The target was deoxyuridine 5'-triphosphate nucleotidohydrolase (dUTPase): MPCSEAALQPSPSKRQKGSAVGEPSARLRFTKLSKNACTPSKGSARAAGYDLYSAYDYVIPPMEKAVVKTDIQIALPAGCYGRVAPRSGLAAKHFIDVGAGVIDEDYRGNVGVVLFNFGKETFEVKKGDRIAQLICERIFYPELEEVQALDDTERGEGGFGSTGKN

The starting binder was an 85-residue minibinder: QNEEDYNQYFDRRFNRRFLSFLHRLAAAMLREAEEGGGQVSEEDEEYMAAMARAIRSLSREQLSAATEEELETFRRLLEFLAERQ

Modelled complex:
């Protein structure tokens, strides 16, 4: 539960010379914890996240789950959390879901991917398989403030296309 | 092998996860179909049919944990497939 937002933030400060991809201060740093680790990679320059790879073999029977180790550690950019998200083909084709997808900014453990097998066939994970993607998402860390009442808005209590009248 | 798995009570966390999974996958596929004017590939139609079979196999106990939004998505998926027969 490392949700402390102490001491934030040195400004990332440097501007890249001749390189324009992303903010110079936005770096996802990582280390490999074993020879089994694969470097996170993007499938394209505009991919939303970095592919994560299994460091080991796993066999996941139907209606069971496994924690698939990547054997990487990461340091997320300041102001971001990491979202572990599914690869679309696994969900639609194999009924594999990715669980527990939030990595706090200060997490330094082995990045694990929880896979649920909701299919009817055993699912095999091989060392080196791409099993998820890691997306760095900026968030605010707001202070919590309790108030007596909230302002009305045009949407008010109306959801799902409803325009309520007071 | 798992012929009884939809009749068994799942761990409560598994059931909630499964319902959420079906909802997210169905909603995404319905959204994609709507953006494509109602056209879906043969492969995607097979995936939607697999989801429909899973939804129809949910027990009353499993469904009792579904949110209204999830139930609406399940209904929309079943209706979408029924209209294509």
């Amino acid at each position: 539960m490392p949700c402390s937002e102490a001491a934030l933030q040195p400004s990332p400060s440097k501007r890249q010379k001749g390189s324009a991809v992303g903010e110079p201060s936005a770096r996802l740093r990582f280390t490999k914890l074993s020879k089994n680790a694969c470097t996170p990679s993007k499938g394209s320059a505009r991919a939303a996240g970095y592919d994560l790879y299994s460091a080991y073999d796993y066999v996941i029977p139907p209606m069971e789950k496994a924690v698939v180790k990547t054997d990487i550690q990461i340091a997320l950019p300041a102001g971001c959390y990491g979202r572990v998200a599914p690869r679309s083909g696994l969900a639609a084709k194999h009924f594999i879901d990715v669980g527990a997808g939030v990595i706090d900014e200060d997490y330094r453990g082995n990045v694990g991917v929880v896979l649920f097998n909701f299919g009817k066939e055993t699912f095999e994970v091989k060392k080196g398989d791409r099993i998820a993607q890691l997306i760095c998402e900026r968030i605010f860390y707001p202070e919590l403030e309790e108030v007596q009442a909230l302002d009305d808005t045009e949407r008010g209590e109306g959801g799902f296309g409803s325009t309520g009248k007071n | 092998q798992n012929e009884e798995d939809y009749n068994q009570y799942f761990d409560r966390r598994f059931n909630r996860r499964f319902l959420s999974f079906l909802h997210r996958l169905a909603a995404a596929m319905l959204r994609e179909a709507e953006e494509g004017g109602g056209q879906v590939s043969e492969e995607d139609e097979e995936y939607m049919a697999a989801m429909a079979r899973a939804i129809r196999s949910l027990s009353r106990e499993q469904l009792s944990a579904a949110t209204e939004e999830e139930l609406e998505t399940f209904r929309r998926l079943l209706e979408f497939l029924a209209e294509r027969q």

The site centred on two exposed target rings, Phe95 and Phe118. On one side lay Ala91, Ala92 and Lys93, and on the other Met63, Glu64 and Phe116, with the acidic Asp97 in between. The binder's first helix ran across this surface, while its second approached the end near Phe95. Below, residues numbered under 60 belong to the binder, and higher ones to the target.

Nothing was measured: every structure and outcome here came from computational prediction. Each mutant was compared with the parent sequence, the best design up to that point.

## Mutant 1: Arg17Phe

The binder's Arg17 formed a salt bridge with target Asp97 and lay against Phe116 and Phe118. Replacing it with phenylalanine was predicted to be strongly deleterious. No reliable binding mode emerged. Arginine probably suited this spot because it offers both a greasy stem for the rings and a charge for the aspartate.

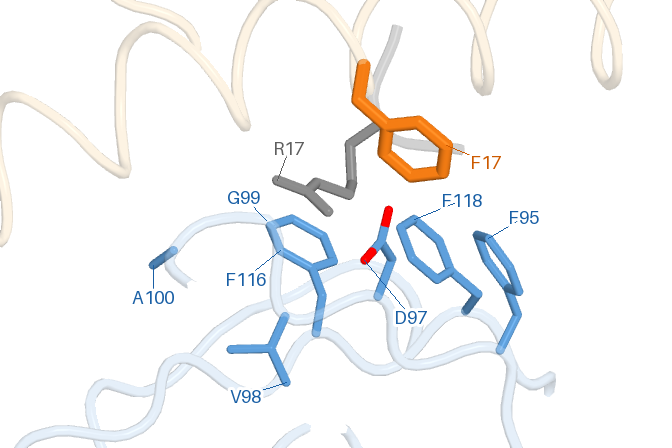
Arg17Phe near target Asp97, Phe116 and Phe118, with the old side chain gray, the new one orange and target residues blue. These views use one predicted model apiece and draw its polar contacts as dashes; the description keeps to bonds found in a majority of the models.

## Mutant 2: Tyr47Phe and Ala50Leu

On the second helix, Tyr47 rested on target Ala92 and Lys93, while Ala50 only grazed Phe95. The pair was predicted to be highly deleterious. Both new side chains reached Phe95, but position 47 left Lys93 and the binder's Leu25 left Ala92. Extra bulk around Phe95 may have unsettled the neighbouring packing.

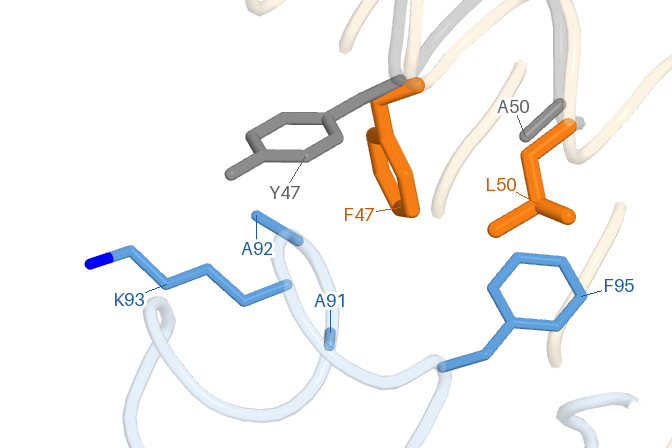
Tyr47Phe and Ala50Leu beside target Ala92, Lys93 and Phe95.

## Mutant 3: Gly36Asn and Ala54Arg

Gly36 had no lasting contact with the target, and Ala54 just brushed Phe95. These edits were predicted to be beneficial, and both entered the parent sequence. Asn36 stayed clear of the target. Arg54 packed against Phe95 and Lys120 and hydrogen-bonded to the Phe118 backbone, as the binder's Met51 drew back from Phe95. The new contacts plausibly outweighed repulsion from Lys120, though neither edit was tested alone.

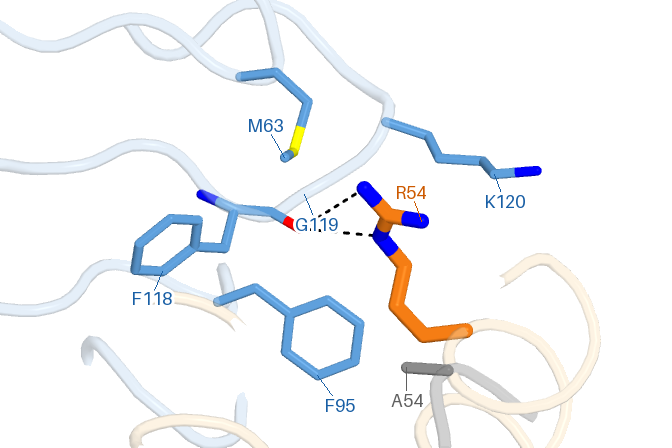
Ala54Arg among target Phe95, Phe118 and Lys120.

## Mutant 4: Phe21Trp

Phe21 sat in the middle of the site, touching target Ala91, Phe95, Ile96, Asp97 and Phe118. Tryptophan here was predicted to be severely deleterious. The binder could not be placed with confidence, suggesting that the double ring was too large for a space that phenylalanine fitted closely.

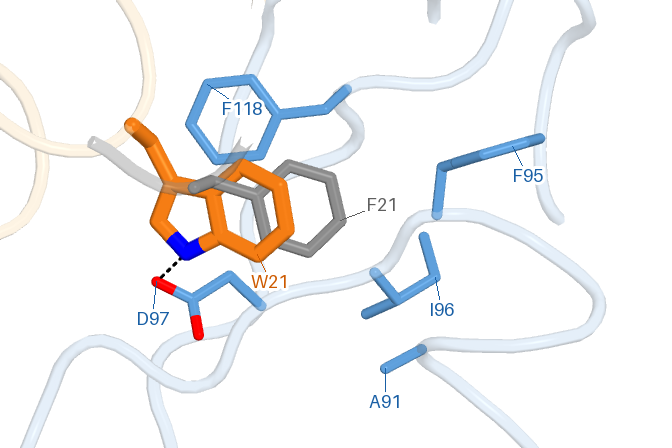
Phe21Trp with target Ala91, Phe95, Ile96, Asp97 and Phe118.

## Mutant 5: Phe14Met

Phe14 covered target Met63, Glu64, Phe116 and Phe118. The switch to methionine was predicted to be beneficial and was carried forward. Met14 retained only the two rings as partners, so the contacts did not explain the gain. A flexible chain may simply have settled more easily at this edge.

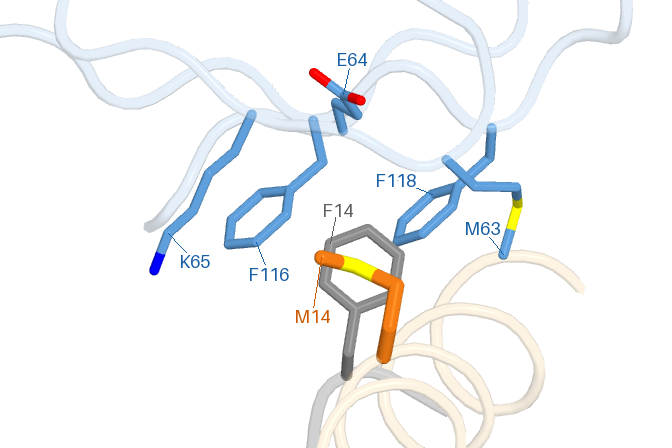
Phe14Met near target Met63, Glu64, Phe116 and Phe118.

## Mutant 6: Phe18Thr and Arg24Val

Phe18 leaned on target Met63 and Phe118, and Arg24 made a second salt bridge to Asp97. Together, the edits were predicted to be strongly deleterious. No dependable complex was modelled. Lost packing, lost charge pairing and the poor helix-forming tendency of two β-branched residues could all have contributed.

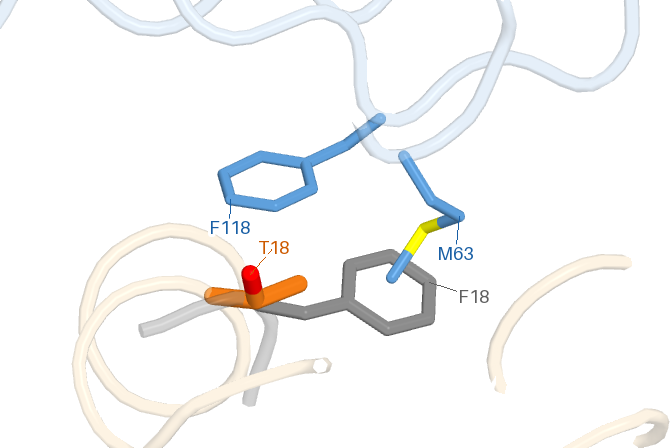
Phe18Thr, overlaid on the parent's pose, with target Met63 and Phe118.

## Mutant 7: Met51Phe and Arg54Tyr

Met51 was now hardly in contact with target Phe95, while Arg54 engaged Phe95, Lys120 and the Phe118 backbone. Making both aromatic was predicted to be deleterious. Yet Tyr54 kept those contacts without the charge repulsion, Phe51 reached Phe95, and the binder's Ser57 gained a hydrogen bond to Lys120. The contacts left the loss unexplained.

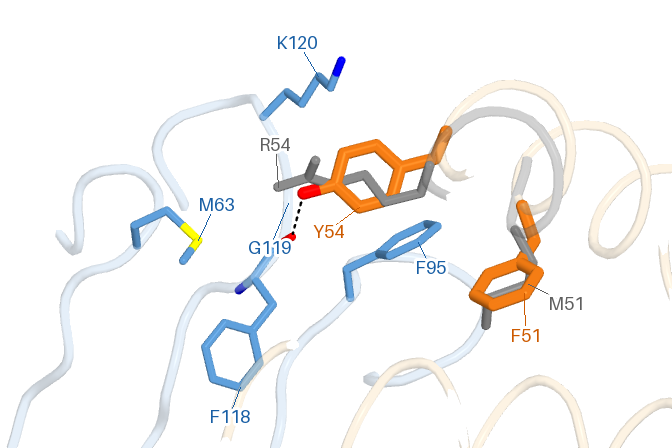
Met51Phe and Arg54Tyr around target Phe95, Phe118 and Lys120.

## Mutant 8: Arg17Ile and Phe21Leu

Besides its salt bridge and ring contacts, Arg17 by now hydrogen-bonded to the backbone of target Val98. Phe21 still lay between Phe95 and Phe118. A large deleterious effect was predicted for the pair. The binder's position became uncertain, probably because shorter aliphatic chains could replace neither the polar bonds nor the broad ring.

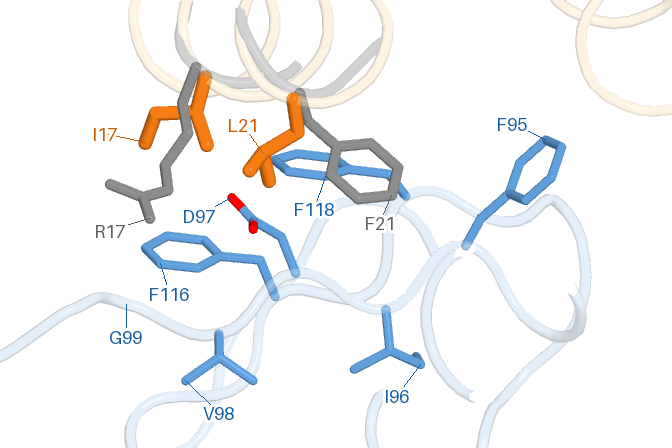
Arg17Ile and Phe21Leu, overlaid on the parent's pose, with target Phe95, Asp97, Val98 and Phe118.

## Mutant 9: Tyr47Phe and Ala50Met

Tyr47 still touched target Ala92 and Lys93, and Ala50 skimmed Phe95. This combination was predicted to be deleterious. Phe47, Met50 and Met51 all gathered on Phe95, and Met14 regained Glu64. As in mutant 2, however, position 47 lost Lys93 and Leu25 lost Ala92. Both mutants removed the tyrosine hydroxyl and enlarged position 50, so either change could have been responsible.

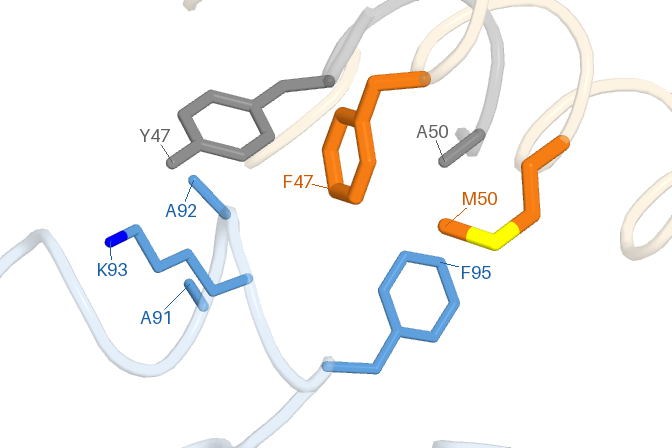
Tyr47Phe and Ala50Met beside target Ala92, Lys93 and Phe95.

## Mutant 10: Phe18Met and Arg54His

Phe18 contacted target Met63 and Phe118, and Arg54 spanned Phe95, Lys120 and the Phe118 backbone. The edits were predicted to be neutral, so the parent sequence stayed. Met18 kept both partners, while His54 kept arginine's and added Gly119. Elsewhere, Met14 traded Phe118 for Glu64, Met51 reached Phe95 and Leu25 left Ala92. The new side chains seemed to do much the same jobs as the old.

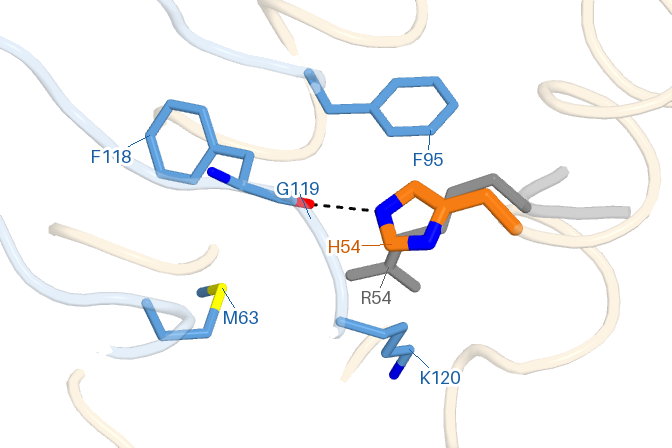
Arg54His among target Phe95, Phe118, Gly119 and Lys120.

## Mutant 11: Phe21Leu

This time Phe21, with its contacts to target Ala91, Phe95, Ile96, Asp97 and Phe118, was the only residue changed. Leucine was predicted to be strongly deleterious. The binder adopted a different pose in which Leu21 touched only Phe118. The flat ring apparently held the helix in register, and its loss alone could have accounted for mutant 8.

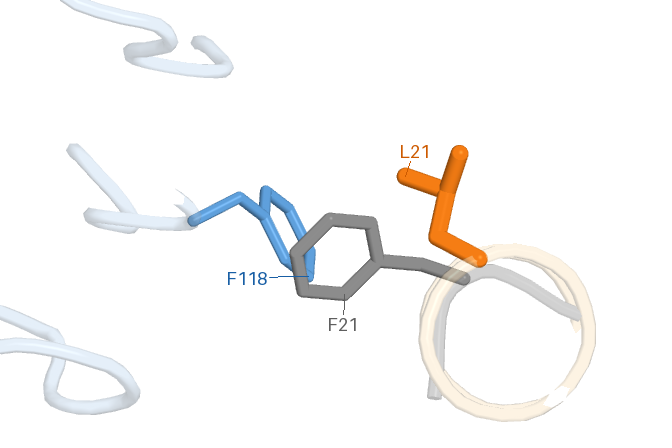
Phe21Leu with target Phe118, the parent binder superimposed on the mutant's pose.

## Mutant 12: Phe18Met and Met51Ala

Phe18 lay on target Met63 and Phe118, whereas Met51 scarcely met Phe95. These two edits were predicted to be beneficial and joined the parent sequence. Met18 kept the same partners and Ala51 remained marginal, so the contacts offered no explanation. Alanine may have steadied the helix or eased crowding, but the credit could not be divided between the edits.

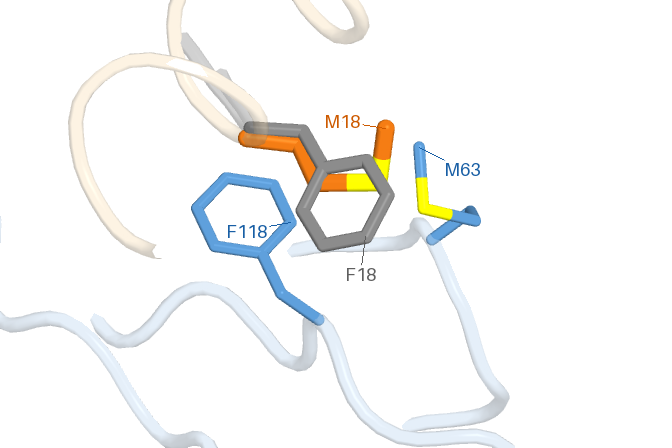
Phe18Met against target Met63 and Phe118.

## Mutant 13: Phe21Tyr

Phe21 still occupied the centre, surrounded by target Ala91, Phe95, Ile96, Asp97 and Phe118. Adding a hydroxyl was predicted to be deleterious. Tyr21 hydrogen-bonded to the Ala91 backbone but lost Ile96, and the binder's Arg17 lost its bonds to Asp97 and Val98. Accommodating the hydroxyl probably nudged the helix, costing more than the new bond repaid.

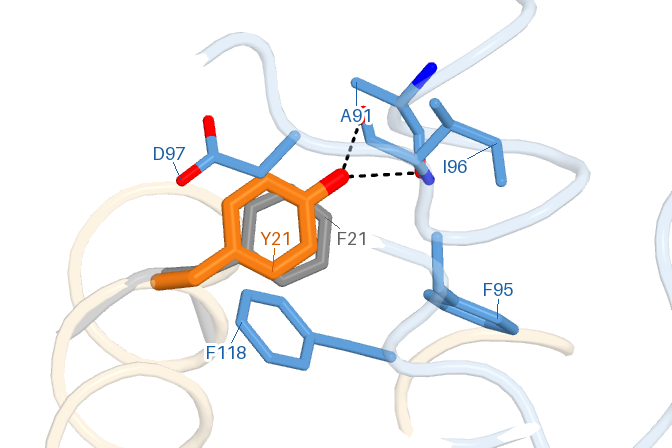
Phe21Tyr with target Ala91, Phe95, Ile96, Asp97 and Phe118.

## Mutant 14: Met14Leu and Met18Glu

Met14 now touched target Met63, Glu64 and Phe116, and Met18 touched Met63 and Phe118. The predicted effect of changing both was deleterious. Leu14 exchanged Glu64 for Phe118, and Glu18 kept methionine's partners. A carboxylate against nonpolar side chains is costly to strip of water, a likely cause, although leucine may have shared the blame.

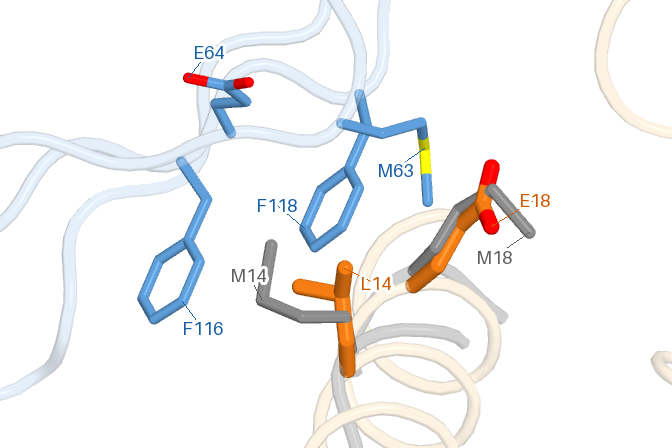
Met14Leu and Met18Glu near target Met63, Glu64, Phe116 and Phe118.

## Mutant 15: Met18Val and Phe21Tyr

Met18 and Phe21 both contacted target Phe118, with Met18 extending to Met63 and Phe21 toward Ala91. Editing them together was predicted to be highly deleterious. Val18 kept its partners and Tyr21 again bonded to the Ala91 backbone, but Arg17 lost Val98, and Leu25 lost Ala91 and Ala92. The drop exceeded that of Phe21Tyr alone, suggesting that short, β-branched valine added its own penalty.

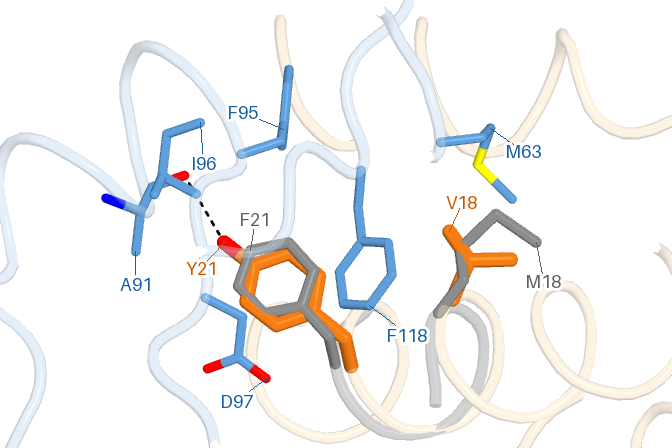
Met18Val and Phe21Tyr with target Met63, Ala91, Phe95 and Phe118.

## Mutant 16: Met18Glu and Leu25Tyr

Met18 sat on target Met63 and Phe118, while Leu25 nestled against Ala91, Ala92 and Phe95. The pair was predicted to be severely deleterious. No trustworthy pose was found. Glu18 had still allowed one in mutant 14, so tyrosine may have been too bulky for the surface beside the alanines.

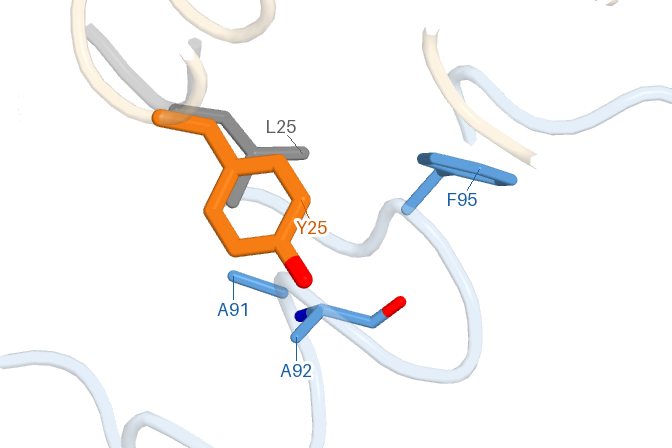
Leu25Tyr, overlaid on the parent's pose, with target Ala91, Ala92 and Phe95.

## The best design

Mutant 12 was the best overall, carrying Phe14Met, Phe18Met, Gly36Asn, Met51Ala and Ala54Arg. It was predicted to be far better than the starting binder, with a confidently modelled interface.

Its sequence was: QNEEDYNQYFDRRMNRRMLSFLHRLAAAMLREAEENGGQVSEEDEEYMAAAARRIRSLSREQLSAATEEELETFRRLLEFLAERQ

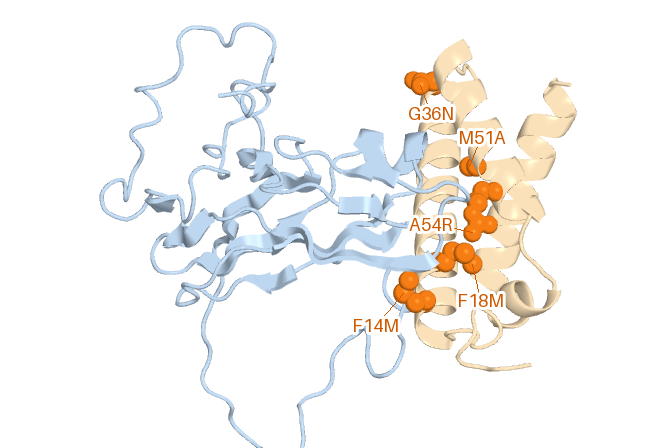
The whole final complex, with the target pale blue, the binder pale orange and side chains that differ from the start as orange spheres.

## What the target wanted

The predictions favored phenylalanine at binder position 21, between target Phe95 and Phe118; larger, smaller and hydroxylated replacements all fared worse. They also favored Arg17, which paired with Asp97 while packing on Phe116 and Phe118. Arg24 shared that aspartate, though it was never changed alone.

Around this core, the preferred design used flexible, nonpolar methionines at 14 and 18 on the Met63 side, and Leu25, Met29 and Tyr47 around target Ala92. At 54, arginine or histidine could reach the Phe118 backbone. On evidence from paired edits, the things to avoid were acidic or β-branched residues at 18, an aromatic ring at 25, loss of the Tyr47 hydroxyl, and large side chains at 50 and 51. Extra contacts with target Phe95 did not reliably make a better design.